# Substitutions in a minibinder against a Fis family transcriptional regulator

The target is a Fis family transcriptional regulator from Gammaproteobacteria.

Target sequence: MRKTDKKRENALRTVLTDVCDTAQAMHQGFEWITHLVNYDDFPRSLSIICVFDTNENCANADCDAIRSLIQRSLGTIDIQVKDINRHVRFDTEENCLNQHDGKWNARLK

Starting binder sequence: SEIVDKVRASGSPELNKMVDTVEKIKAGELDDLPADEKERIGDELIDTLEANRSKLSEDNYHQAMKYVKPMVYLYLN

Computed backbone of the complex, before any changes:
């Protein structure tokens, strides 16, 4: 990993941790957040996965509010994305359990 | 953080070791490990928390899992 990619990765980790803390406090069933990225195709490849506990809680969440939070938060580290919807996905522990036996490493590949 | 203090207060050597590893992950100390080694360590952290669930209140277990999973999937992987 190049030095600049490492700096960007560190900034992303900090920002997404803050998003995670905020979303856990504001949205019922919000569990955790992660990202997938290829720094050779950045920021286009950036994919942010927000994980809820159940499909019901995910369906009831104000997902546009979470997308807006993420877009603003990415902006604080100079990551501008034109269409946040292409960069944010919502998933659930319920789906991971049913489809991948709870194995997130398999599901996130 | 507050949940880390509560987990350490359990007195469990296994949970304390888990927290020690999580702190190393957060500090970036494991960033240069091979991907398969990172995956093994991440799985071990989650397995350790699950195996020692009875040493925590149900609320503390849920809060600990919400803290540990980003360390595994956001920081480590």
């Amino acid at each position: 990993m190049r030095k600049t990619d490492k700096k960007r990765e560190n900034a992303l980790r900090t920002v997404l941790t803050d998003v995670c803390d905020t979303a856990q406090a504001m949205h019922q069933g919000f569990e955790w957040i992660t990202h997938l990225v290829n720094y050779d195709d950045f920021p286009r490849s950036l994919s942010i996965i927000c994980v809820f506990d159940t499909n019901e809680n995910c369906a009831n969440a104000d997902c546009d509010a979470i997308r807006s939070l993420i877009q603003r938060s990415l902006g604080t580290i100079d990551i501008q994305v034109k269409d946040i919807n292409r960069h944010v996905r919502f998933d659930t522990e319920e789906n991971c359990l049913n489809q991948h036996d709870g194995k997130w490493n398999a599901r996130l590949k | 953080s507050e949940i880390v203090d509560k987990v350490r207060a359990s007195g469990s050597p296994e949970l304390n070791k888990m927290v020690d590893t999580v702190e190393k992950i957060k500090a970036g100390e494991l960033d240069d490990l091979p991907a398969d080694e990172k995956e093994r360590i991440g799985d071990e952290l989650i397995d350790t928390l699950e195996a020692n669930r009875s040493k925590l209140s149900e609320d503390n277990y849920h809060q600990a899992m919400k803290y540990v999973k980003p360390m595994v999937y956001l920081y480590l992987n």

Every structure and binding effect described here is a computational prediction, not a measurement.

## Round 1: E to F at position 39

For E to F at binder position 39, in helix 3, predicted binding is lower. The ring still rests against target N105 but loses glutamate's hydrogen bond to it and the salt bridge with target K109. Binder D43 also loses its hydrogen bond to N105. The starting design remains the parent sequence.

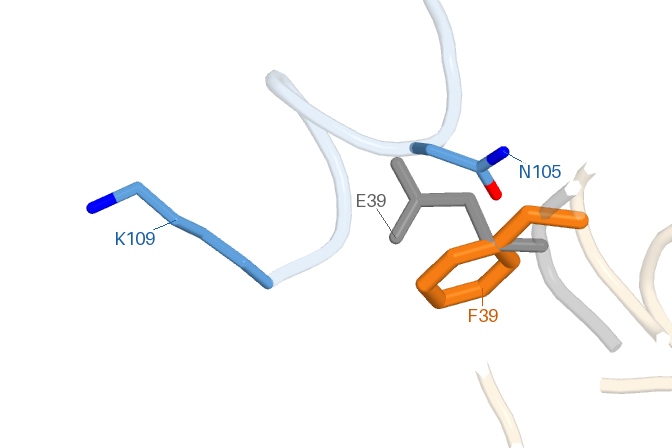
E to F at position 39, with the old side chain gray, the new one orange, and target N105 and K109 blue. Each close-up shows one of several predicted models, with close polar atoms joined by dashes; the description keeps to bonds found in a majority of the models.

## Round 2: D to E at position 32

The computed effect of D to E at loop position 32 is neutral for binding. Aspartate has no lasting target contact, while the longer glutamate forms a salt bridge with target K6. The added pairing brings no evident benefit, and D32 stays.

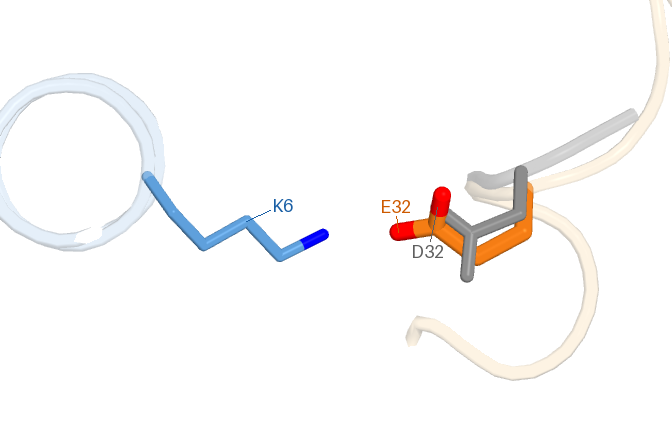
D to E at position 32, with target K6.

## Round 3: K to R at position 66

Once K to R at position 66 is introduced in helix 4, the modelled interaction strengthens. Arginine keeps lysine's packing against target Q24 and E31 and adds a hydrogen bond to the backbone of target F30. Its broad guanidinium group may reach backbone oxygens more readily. This variant becomes the parent sequence.

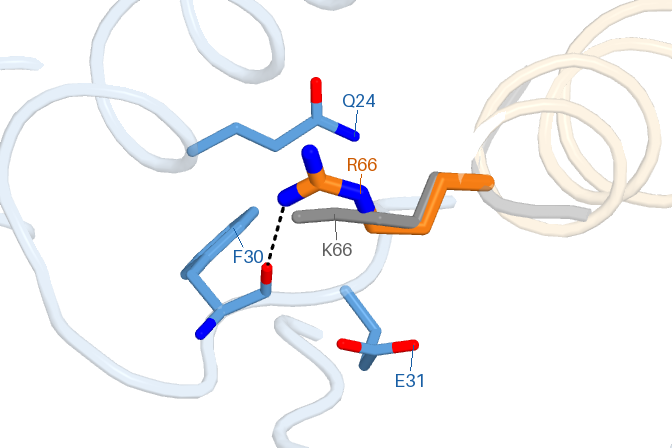
K to R at position 66, with target Q24, F30 and E31.

## Round 4: E to R at position 39

For the variant with E to R at position 39, binding is expected to deteriorate. Contact with target N105 survives, but the salt bridge to target K109 goes, as does binder R66's bond to target F30. A positive charge probably sits poorly near that lysine. E39 stays.

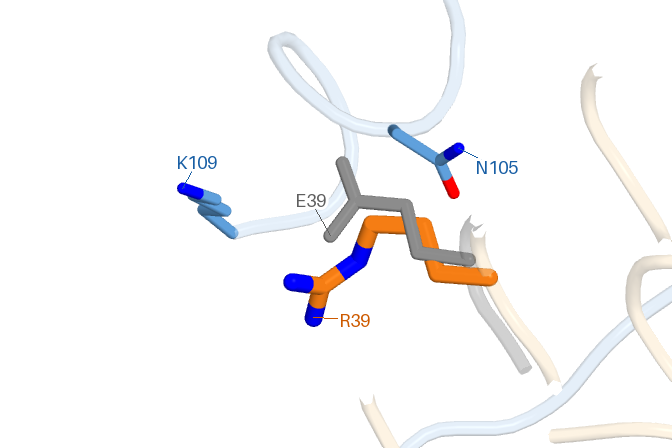
E to R at position 39, with target N105 and K109.

## Round 5: L to Y at position 74

For L to Y at position 74, in helix 4, predicted binding is much lower. Leucine nestles against target L16, T34 and H35. The tyrosine variant cannot be placed reliably, so crowding by the larger ring is only a guess. L74 stays.

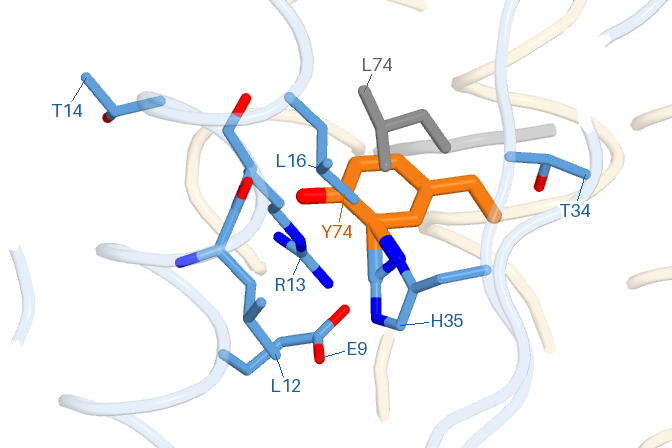
L to Y at position 74, with target residues including L16, T34 and H35.

## Round 6: R to W at position 66

The computed effect of R to W at position 66 is strongly unfavorable for binding. Tryptophan still lies against target Q24 and E31, trading the hydrogen bond to target F30 for one to E31. Binder H62 loses its hold on that same glutamate, suggesting that the bulky ring disturbs its neighbor. R66 stays.

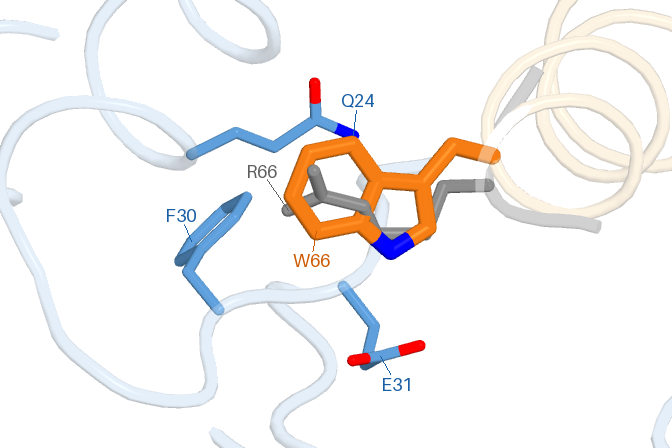
R to W at position 66, with target Q24, F30 and E31.

## Round 7: E to Y at position 39

Once E to Y at position 39 is introduced, the modelled interaction weakens. Tyrosine touches target N105 but cannot form the salt bridge with target K109, and binder R66 loses its bond to target F30. Phenylalanine and arginine also forfeit that bridge, so the negative charge probably matters. E39 stays.

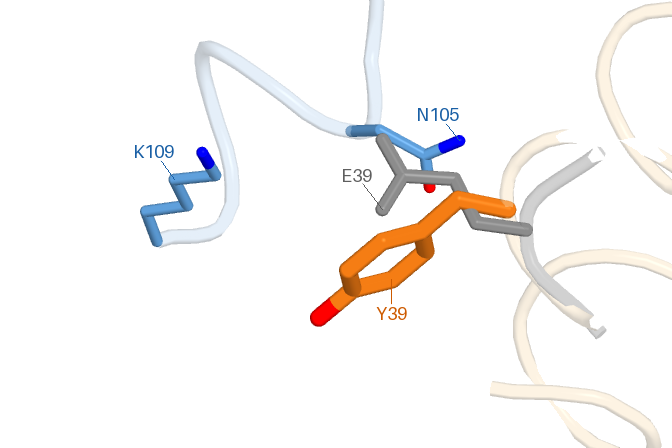
E to Y at position 39, with target N105 and K109.

## Round 8: K to L at position 69

For the variant with K to L at position 69, in helix 4, binding is expected to deteriorate sharply. Lysine lies against target W32 and pairs its charge with target E93. Leucine lacks that reach and charge, a plausible cause, though the variant yields no trustworthy bound arrangement to inspect. K69 stays.

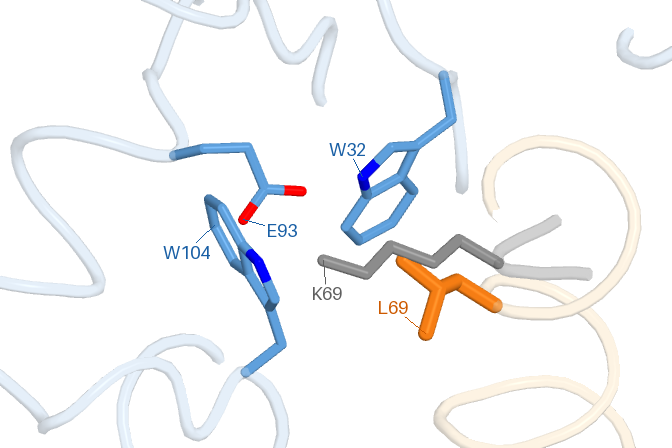
K to L at position 69, with target W32, E93 and W104.

## Round 9: Y to E at position 75

For Y to E at position 75, in helix 4, predicted binding is lower. Hydrogen bonds to target R13 and T17 persist, but the packing against R13 disappears, suggesting that this arginine is better served here by a ring than by an opposite charge. Binder R66 also switches its hydrogen bonding from target F30 to Q24. The substitution is dropped.

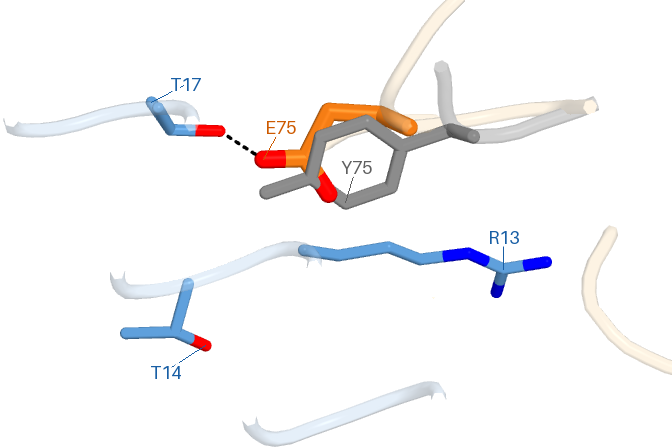
Y to E at position 75, with target R13, T14 and T17.

## Round 10: R to P at position 66

The computed effect of R to P at position 66 is strongly unfavorable for binding. Proline touches target E31 but gives up target Q24 and F30, and binder H62 again loses its contacts with E31. Lacking a backbone NH, proline may also distort helix 4. R66 stays.

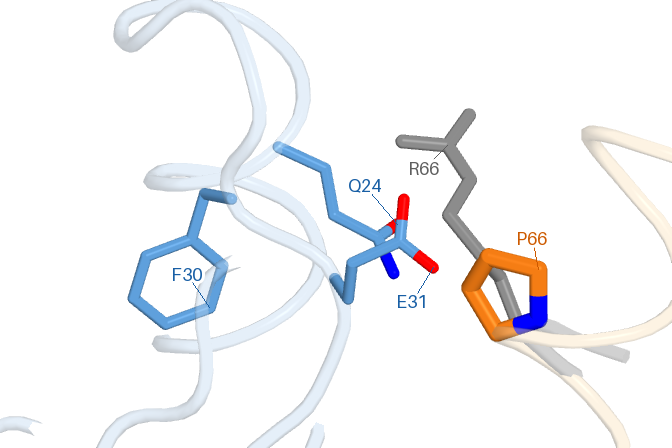
R to P at position 66, with target Q24, F30 and E31.

## Round 11: P to E at position 13

Once P to E at position 13 is introduced in helix 2, the modelled interaction persists essentially unaltered. Neither residue engages the target consistently, which likely explains the tolerance. The parent sequence keeps proline.

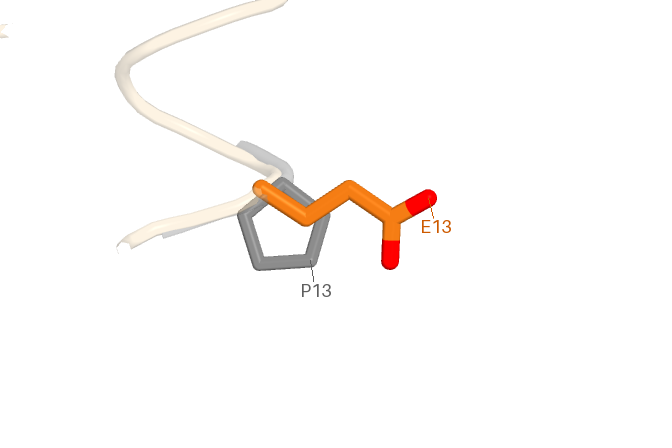
P to E at position 13, with no target residue near enough to draw.

## Round 12: D to E at position 31

For the variant with D to E at binder loop position 31, binding is expected to deteriorate. Aspartate forms salt bridges with target K6 and R13, whereas glutamate keeps only K6. The charge is the same, so the extra length probably misplaces the carboxylate. Binder R66's bond to target F30 also goes. D31 stays.

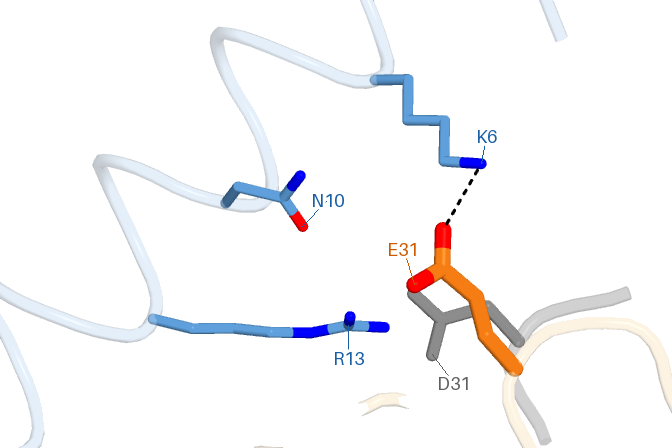
D to E at binder position 31, with target K6, N10 and R13.

## Round 13: H to R at position 62

For H to R at position 62, in helix 4, predicted binding is lower. Histidine sits against target E31 and hydrogen bonds to it. Arginine, despite its complementary charge, finds no stable partner, and binder R66 loses its bond to target F30. The compact ring appears to fit better, and H62 stays.

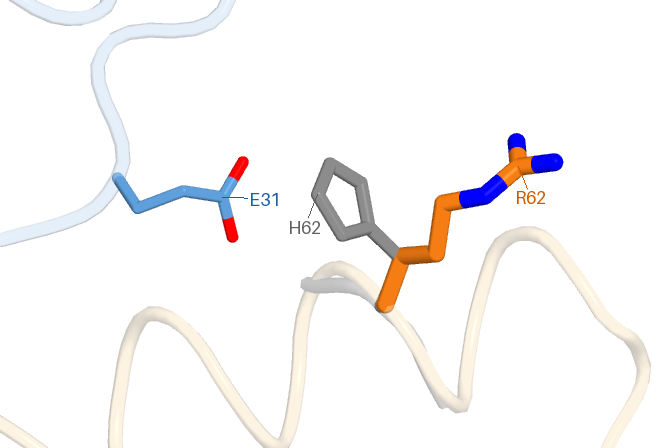
H to R at position 62, with target E31.

## Round 14: Y to W at position 75

The computed effect of Y to W at position 75 is favorable for binding. Tryptophan keeps the packing against target R13 while shedding the hydrogen bonds to R13 and target T17. Its wider ring may cover the arginine better. Shifts elsewhere could contribute: binder D31 now presses against target K6, and binder R66 hydrogen bonds with target Q24 instead of F30. This variant becomes the parent sequence.

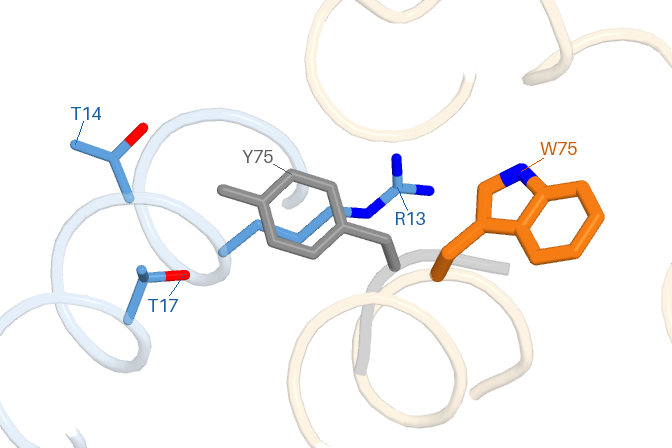
Y to W at position 75, with target R13, T14 and T17.

## Round 15: V to L at position 19

Once V to L at position 19 is introduced in helix 2, the modelled interaction holds about steady. Neither side chain makes sustained target contact, and the binder seems to accommodate the extra carbon. The parent sequence keeps valine.

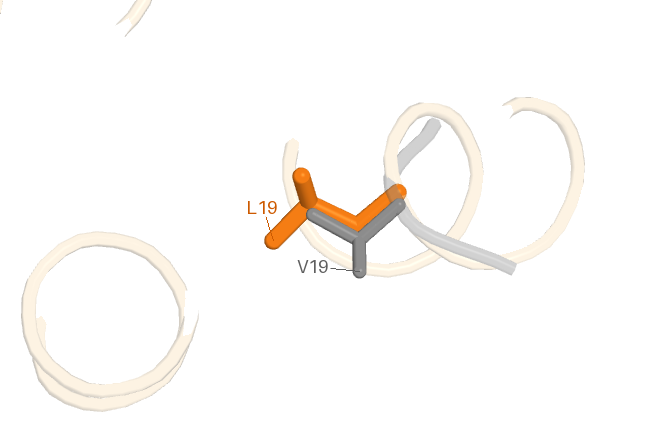
V to L at position 19, with no target residue close enough to show.

## Round 16: N to R at position 77

For the variant with N to R at position 77, the binder's last residue, binding is expected to deteriorate. Asparagine hydrogen bonds to target T34 and touches target L36. Arginine spreads across target H35, L36 and L108 without that bond, while binder D31 and M71 lose their packing against target K6 and T17, respectively. The wider contact apparently fails to compensate, and N77 stays.

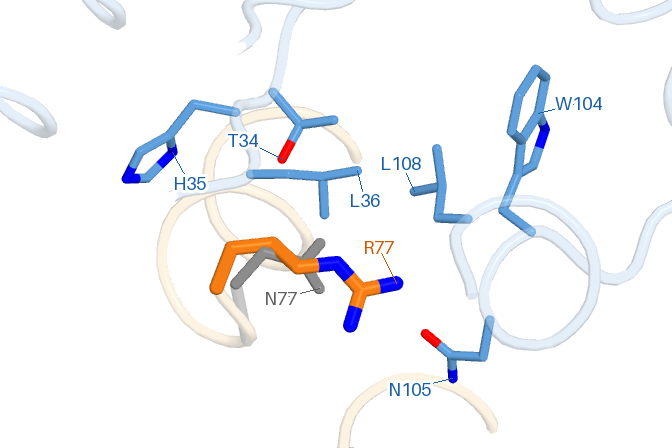
N to R at position 77, with target residues including T34, H35, L36 and L108.

## Round 17: L to W at position 74

For L to W at position 74, predicted binding is much lower. Tryptophan adds hydrogen bonds to target T34 and H35 and touches target R13, but abandons leucine's hydrophobic contacts with target L16 and I33. Binder D31 also loses its salt bridge to R13. Together with the tyrosine result, this suggests a site too tight for large rings. L74 stays.

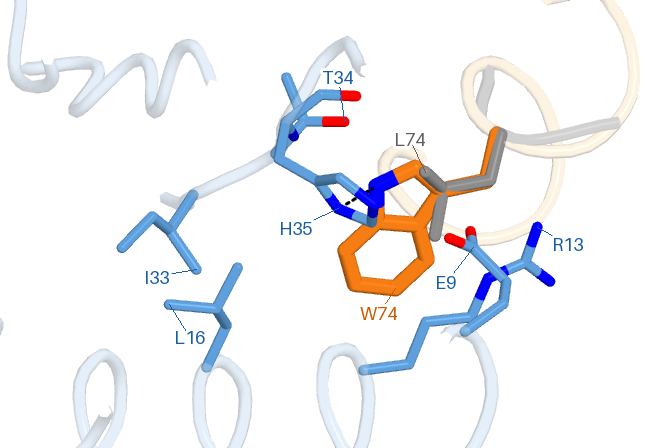
L to W at position 74, with the old binder overlaid on the new pose, near target R13, L16, I33, T34 and H35.

## Round 18: M to Q at position 71

The computed effect of M to Q at position 71, in helix 4, is neutral for binding. Methionine leans on target T17, which the more polar glutamine only grazes, so this contact seems to contribute little. The parent sequence keeps methionine.

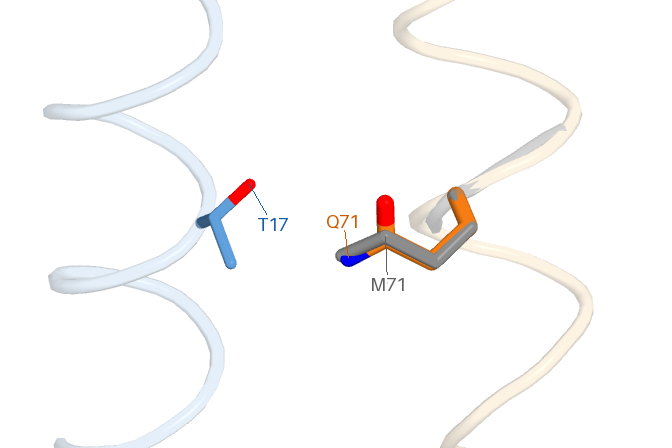
M to Q at position 71, with target T17.

## The final design and what the predictions favor

The best design carries K to R at position 66 and Y to W at position 75. Its predicted binding is far better than that of the starting design, and its interface is modelled with confidence.

Final binder sequence: SEIVDKVRASGSPELNKMVDTVEKIKAGELDDLPADEKERIGDELIDTLEANRSKLSEDNYHQAMRYVKPMVYLWLN

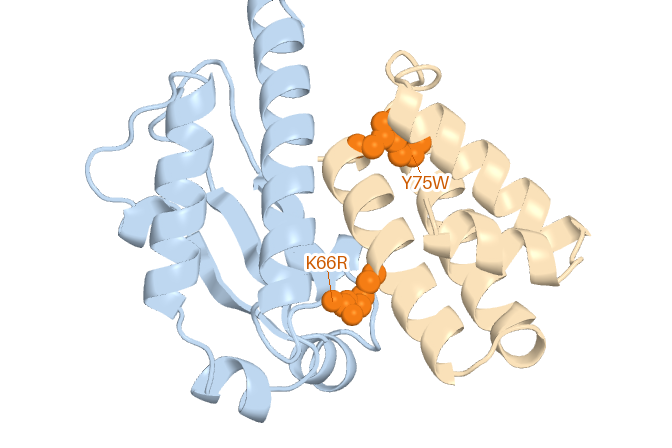
The final complex, with the target pale blue, the binder pale orange, and the substituted side chains R66 and W75 as orange spheres.

Binder helix 4 carries most of the interface. Among the residues tried, the predictions favor histidine at 62 against target E31, arginine at 66 hydrogen bonding to the target backbone, and lysine at 69 spanning target W32 and E93. They also favor aliphatic leucine at 74 against target L16 and I33, and a broad aromatic ring at 75 against target R13. Binder P70 and Y73 both contact target W32, but neither is tested.

Outside that helix, the predictions favor a short acid at 31 for target K6 and R13, glutamate at 39 near target N105 and K109, and asparagine at 77 for target T34. The substitutions tried at binder positions 13, 19, 32 and 71 make little difference.

The predictions argue most strongly against large rings at 74, tryptophan or proline at 66, and leucine at 69. They also caution against choosing by charge alone, since arginine at 62 and glutamate at 75 each complement a nearby target charge yet lower predicted binding.